The target is an apoptosis-inducing membrane protein from Pseudomonadota, possibly a single domain of it.

Target sequence: MAKYITLDTANDGNVHINTDQILYAETASSTAGDIYLSNGTHKLTVTGTGLTSGFAENVNTALVTAAETSWTNAAVAVSKDGGLVFTSIAIGTV

The site combines an N-terminal stretch of strands and loops with neighboring segments and a strand near the C-terminus. The binder is a nanobody, numbered sequentially along its chain.

Starting design: EVQLQASGGGLVQAGGSLRLSCAASGSISSAYSLAWYRQSPGKERELVAKSSGGRTTYADSVKGRFTISNDAAKNTVDLQMNSLKPEDTAVYYCNALRVSLEDYELRRYNVWGQGTQVTVSS

This is the structural model for those sequences.
């Protein structure tokens, strides 16, 4: 039973990320945010602007909301509150 | 597999209106970003309008004149084109893009429809 968070990016569309595969998020800079995956070897890097205004916090809030949603498939949008802009997403090694 | 079919093109005089429709043969979930592109003779294909995550984006050249809308019940994405100009003459293409993380892979599904010709006479 998969639950998702979504990132509305300019270049890659509204990206769906399976929450079972997320370990935690970290704001790397105003233009980069990382989402570390639960396999311990990969991360997603989100390119954007204004990310120091709350990227990691907004991801965590979406994860909590997704975890509290009952039995339906949930797709919880990561908030852009604080002026965040998401541009693109890539996968890489840690 | 999702397949896309665009329709509604044709010949129209400047100042007129057309509505393009893009029908999907498979289920288009909310995970897809839906877009219209166009290609004029001698030019590269350009984005016209995009709908992603409940947000819409328009090329500057069509802003205020074109409206993208989605109808999940009909499984279509439409482009309402008003105040048409000869410069809008092009083949119009619809596009569906889904990007998701599954099994520690970033999976990308990018589907294009056949084009529909729009010709705007002066």
């Amino acid at each position: 039973m998969a639950k998702y968070i979504t990132l509305d990016t300019a270049n890659d569309g509204n990206v769906h990320i399976n929450t079972d595969q997320i370990l935690y998020a970290e704001t790397a800079s105003s233009t980069a945010g990382d989402i570390y995956l639960s396999n311990g070897t990969h991360k997603l890097t989100v390119t954007g602007t204004g990310l120091t205004s709350g990227f990691a916090e907004n991801v965590n809030t979406a994860l909590v909301t997704a975890a509290e949603t009952s039995w339906t498939n949930a797709a919880v949008a990561v908030s852009k509150d604080g002026g965040l802009v998401f541009t693109s997403i890539a996968i890489g090694t840690v | 597999e999702v397949q896309l079919q665009a329709s509604g093109g044709g010949l129209v005089q400047a100042g007129g209106s057309l509505r393009l429709s893009c029908a999907a043969s498979g289920s288009i979930s909310s995970a897809y970003s839906l877009a219209w592109y166009r290609q004029s003779p001698g030019k590269e294909r350009e984005l016209v309008a995009k709908s992603s995550g409940g947000r819409t984006t328009y090329a500057d050249s069509v802003k205020g004149r074109f409206t993208i809308s989605n109808d999940a019940a009909k499984n279509t994405v439409d482009l309402q084109m008003n105040s048409l100009k000869p410069e809008d003459t092009a083949v119009y293409y619809c596009n569906a893009l889904r990007v998701s993380l599954e099994d520690y892979e970033l999976r990308r599904y990018n589907v294009w429809g056949q084009g529909t010709q729009v010709t705007v006479s002066s």

At the start, the binder's CDR3 pairs backbone to backbone with target His16 and reaches the nonpolar patches around Leu37 and Ile89, while CDR2 meets target Asp8. Every structure and binding effect here comes from prediction, with nothing measured.

The first mutant, S33A with S52R and E102P, is expected to hurt badly. Binder Ser33 had grazed target Gly13 and Asn14, Ser52 had hydrogen-bonded to Asp8 and Asn14, and Glu102 to Tyr4 and Asn18. No reliable complex emerges, so a bulky arginine and a rigid proline are only suspects.

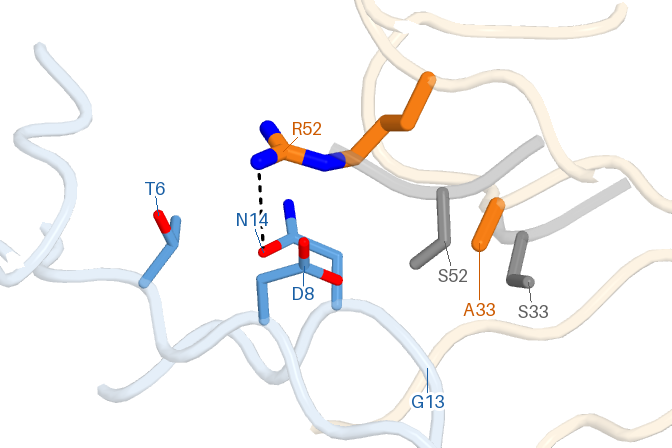
S52R and S33A near target Asp8, Gly13 and Asn14, with old side chains gray, new ones orange and target residues blue. Here and below, any dashes link polar atoms that lie close in one sampled model; some don't hold up in repeat predictions, and the text doesn't count them.

Y109T, in CDR3, is expected to help. Neither tyrosine nor threonine holds a lasting contact with the target, so the interface does not explain the gain. This mutant becomes the working design.

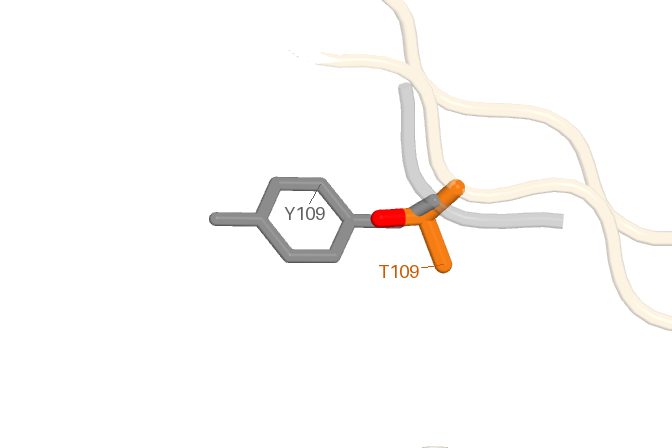
Y109T, with no target residue close enough to draw.

Combining G53N, R55V and L101W is expected to hurt severely. Binder Gly53 had brushed target Asn14, Arg55 had formed a salt bridge with Asp8, and Leu101 had rested against Ile17, Leu37 and Leu44. Crowding or the lost charge could matter, but the mutant's placement is too uncertain to tell.

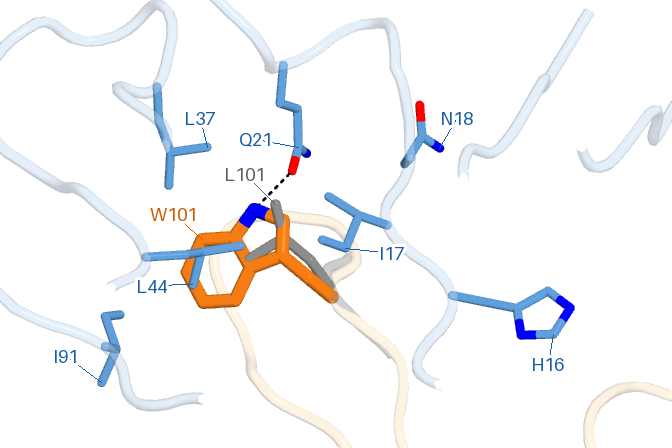
L101W among target Ile17, Leu37 and Leu44.

On its own, S52Y is expected to hurt greatly. The CDR2 serine hydrogen-bonded to target Asp8 and the Asn14 backbone; tyrosine instead bonds to and lies against Asn14 and His16. Despite these contacts, the ring is probably too large for the spot.

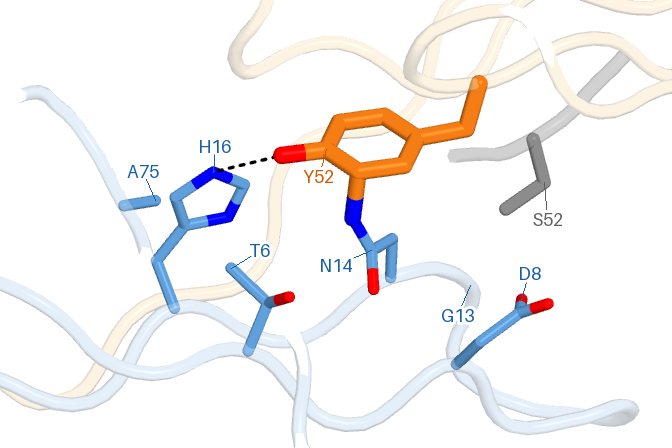
S52Y beside target Asp8, Asn14 and His16.

Together, E102R, T109Y and N110D are expected to hurt. Arginine only skims target Tyr4 and Gln21, giving up the glutamate's hydrogen bonds, and binder Asp103 and Arg108 lose theirs to Gln21 and Ile89. Positions 109 and 110 stay off the target, but T109Y undoes the earlier gain, so the charge reversal at 102 cannot take all the blame.

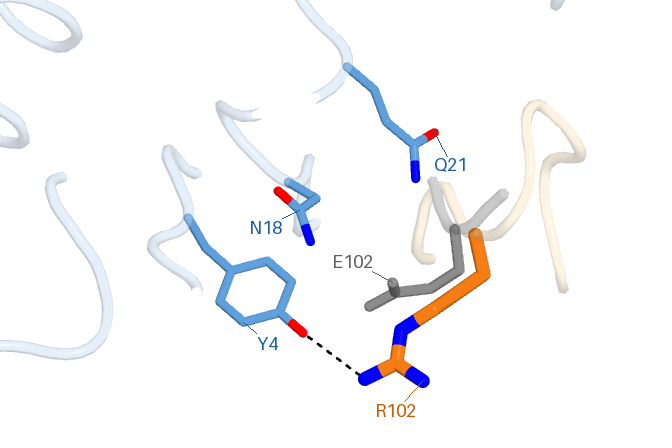
E102R near target Tyr4, Asn18 and Gln21.

With A31R, in CDR1, binding is expected to stay about the same. Alanine touches target His16, and the longer arginine also reaches Tyr4. The extra contact brings no evident benefit, and the working design keeps alanine.

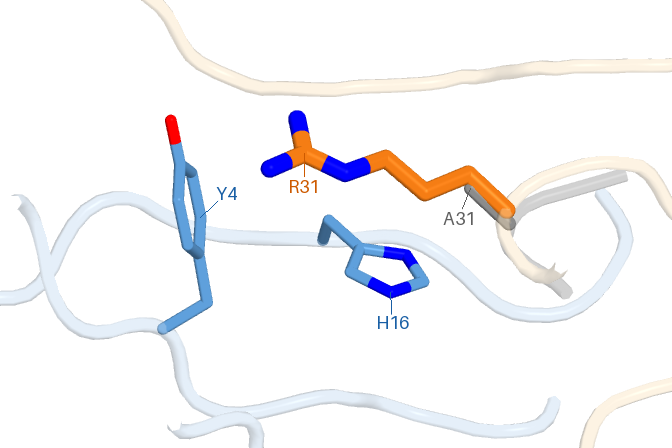
A31R beside target Tyr4 and His16.

R108Y is expected to hurt considerably. This CDR3 arginine forms a salt bridge with target Asp12 and a hydrogen bond to the Ile89 backbone, whereas tyrosine hardly reaches either. A long, positive side chain seems needed to link them.

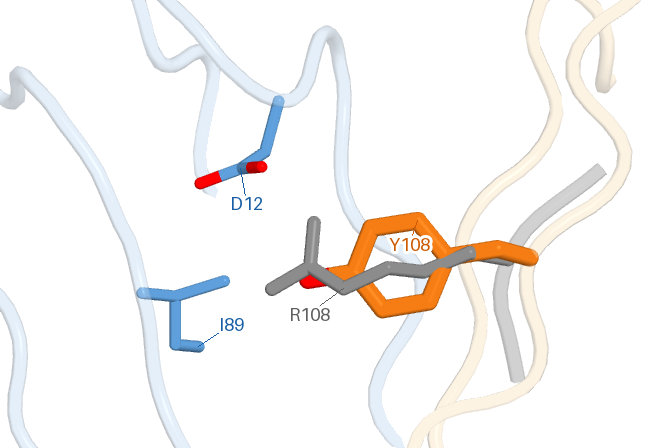
R108Y near target Asp12 and Ile89.

The mutant carrying A31P, S52Y and L106W is expected to hurt a great deal. It replaces the binder residues facing target His16, Asp8 and the Ile89 to Ile91 strand, and the model cannot dock it with confidence. Since S52Y is damaging alone, little follows about the other edits.

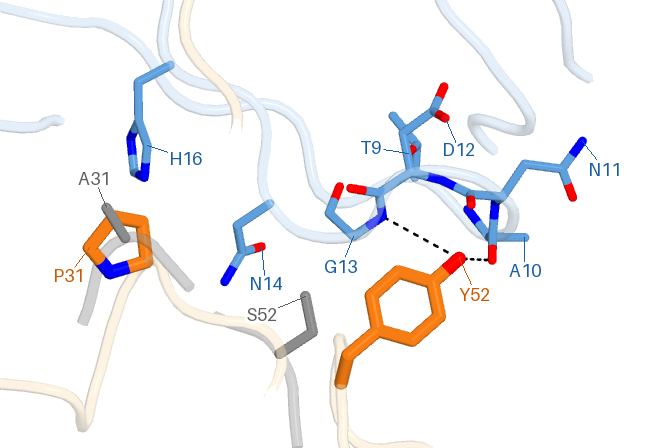
S52Y and A31P near target Gly13, Asn14 and His16.

R55N, E102T and Y104Q are jointly expected to hurt. Asn55 loses the salt bridge to target Asp8, and Thr102 leaves Tyr4 and Asn18. Gln104 keeps the backbone bond to Gln21 and gains a hydrogen bond to Asn39, but lacks the tyrosine's packing on Gln21, Leu37 and Ser38. Any of these losses could contribute.

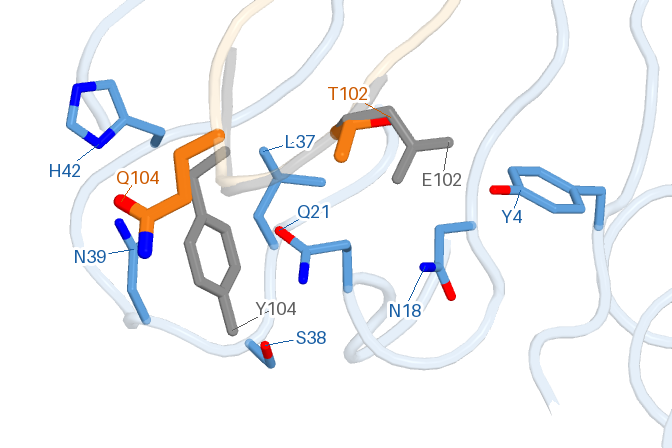
Y104Q and E102T near target Tyr4, Gln21, Leu37, Ser38 and Asn39.

In CDR1, the combination of S29D, A31R and S33T is expected to help. Thr33 packs against target Gly13 and bonds to the Asn14 backbone, both of which serine only grazed. Arg31 adds packing and a hydrogen bond at Tyr4, while position 29 remains out of contact. In CDR2, Lys50 loses its bond to target Ala10, and Ser52 its bonds to Asp8 and Asn14. A31R alone made no difference, which makes Thr33 a plausible but unisolated contributor. All three edits enter the working design.

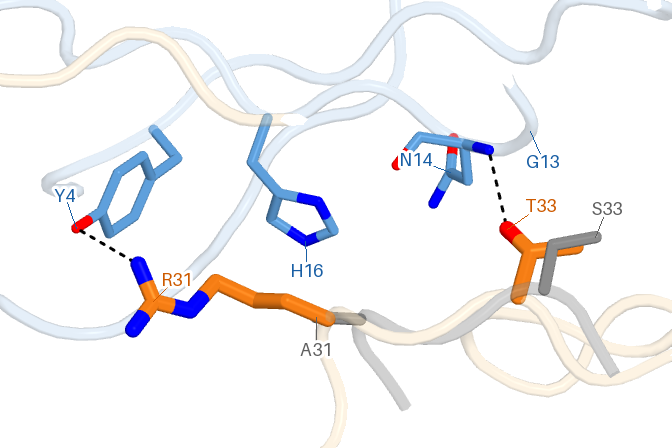
A31R and S33T beside target Tyr4, Gly13, Asn14 and His16.

L101D is expected to leave binding roughly unchanged. Aspartate keeps the CDR3 backbone pairing with target His16 and still touches Ile17 and Leu44, but loses Leu37 and the backbone bond to Asn18. Tolerance of a charge on this nonpolar patch suggests that the main chain does much of the work. Leucine stays.

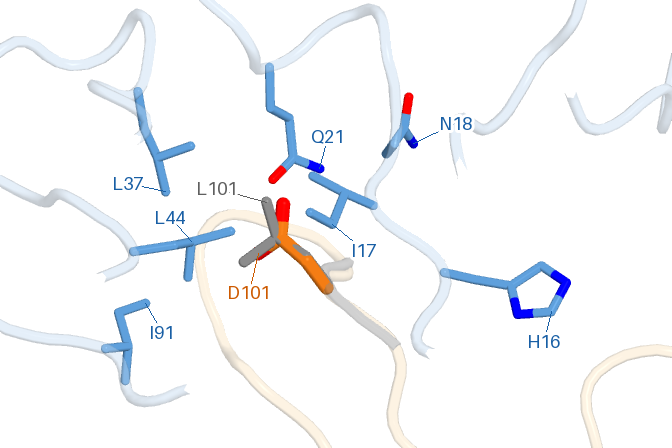
L101D among target His16, Ile17, Leu37 and Leu44.

Making R55K, L101V and R108M at once is expected to hurt sharply. Arg55 by now only brushes the target, and lysine makes no stable contact. Val101 retains the backbone pairing but misses target Leu37. Met108 loses the Asp12 salt bridge and the Ile89 bond, the likeliest cause given R108Y.

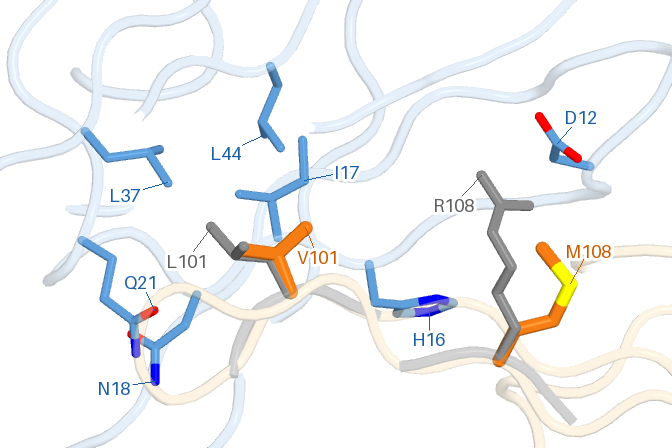
L101V and R108M near target Asp12, His16, Ile17 and Leu44.

R108H is expected to hurt. Histidine, shorter and mostly uncharged, keeps no steady hold on the target, again pointing to arginine's reach and charge as what suits Asp12.

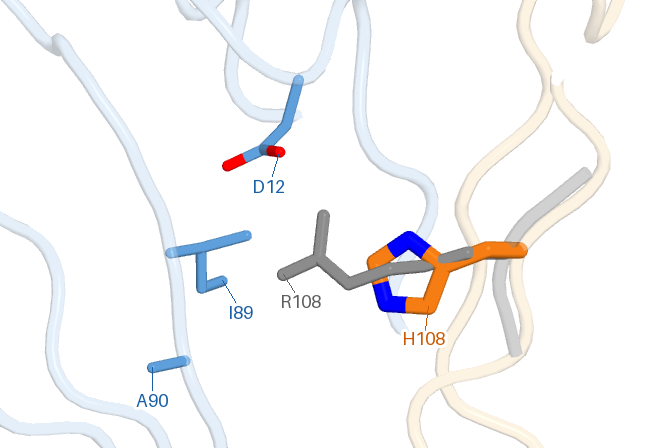
R108H near target Asp12, Ile89 and Ala90.

The single edit E102G is expected to hurt. Glycine makes a backbone bond to target Gln21 but gives up Tyr4 and Asn18, and binder Val99 and Leu101 lose their pairing with His16. Although Arg55 regains its salt bridge, removing the glutamate appears to loosen CDR3.

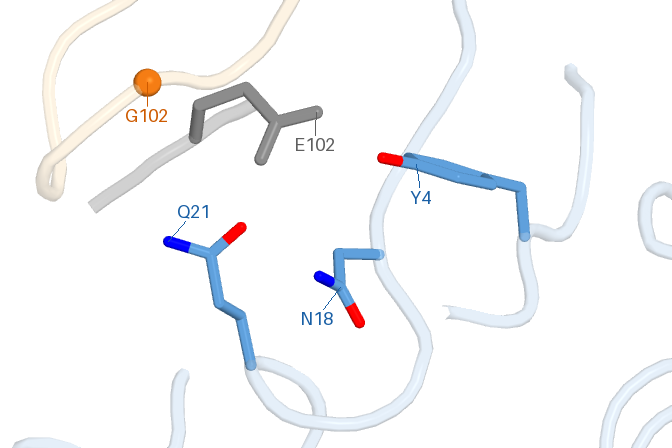
E102G near target Tyr4, Asn18 and Gln21.

S100V, in CDR3, is expected to help. Both side chains rest on target His16; binder Ser52 gains a hydrogen bond to Asn14, while Arg31 loses its bond to Tyr4. Valine favors extended backbones and may steady the strand pairing, though the contacts alone do not show this. The working design takes the edit.

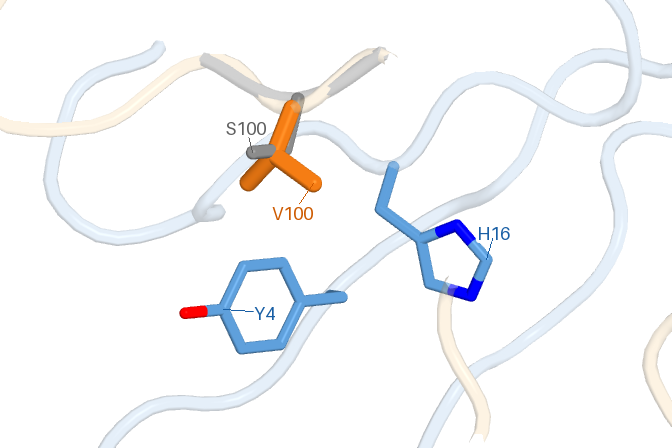
S100V beside target Tyr4 and His16.

T33Y is expected to hurt markedly. Tyrosine still touches target Gly13 but loses threonine's bond to the Asn14 backbone, and binder Lys50 loses its bond to Thr9. The ring probably fits poorly against this loop, even with the Arg55 salt bridge to Asp8 restored.

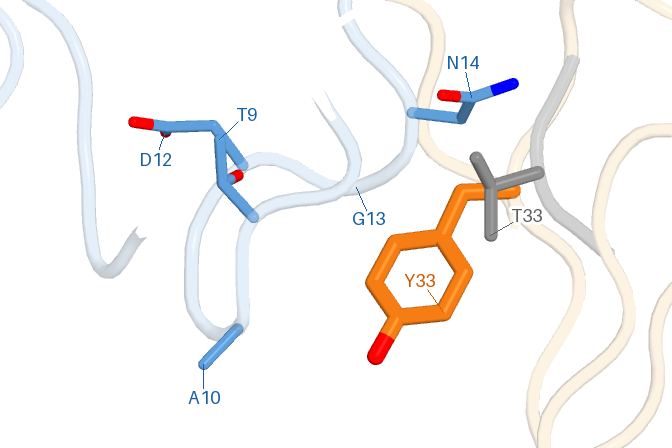
T33Y near target Thr9, Gly13 and Asn14.

The best design carries S29D, A31R, S33T, S100V and Y109T. Its modelled interface is confident, and it is predicted to bind far better than the starting design.

Final design: EVQLQASGGGLVQAGGSLRLSCAASGSIDSRYTLAWYRQSPGKERELVAKSSGGRTTYADSVKGRFTISNDAAKNTVDLQMNSLKPEDTAVYYCNALRVVLEDYELRRTNVWGQGTQVTVSS

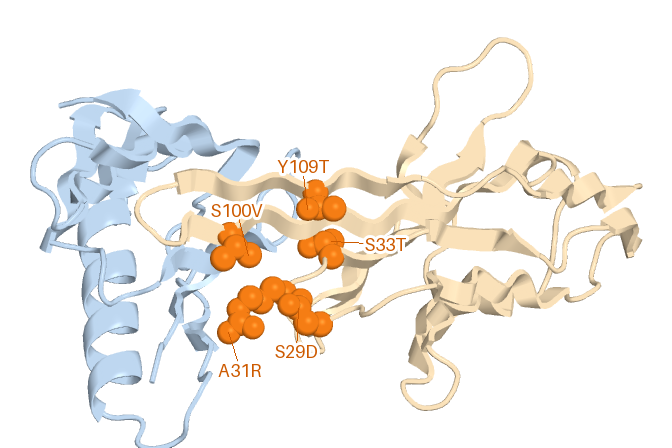
The final complex, with the target pale blue, the binder pale orange and side chains changed from the start as orange spheres.

Against this target, the predictions favor a CDR3 that pairs its backbone with target His16 and Asn18 through binder positions 99 and 101, with valine at 100. They favor arginine at 108, spanning target Asp12 and the Ile89 backbone, and glutamate at 102 against Tyr4. Binder Tyr104 and Leu106 cover the Leu37 and Ile89 patches, though neither is tested alone, and position 101 accepts aspartate as well as leucine. Near target Gly13 and Asn14, small hydroxyl side chains are preferred: threonine at binder position 33 and serine at 52. Away from the interface, threonine is favored over tyrosine at 109. The changes to avoid are bulky rings at 33 or 52, loss of the arginine at 108, and removal of the side chain at 102.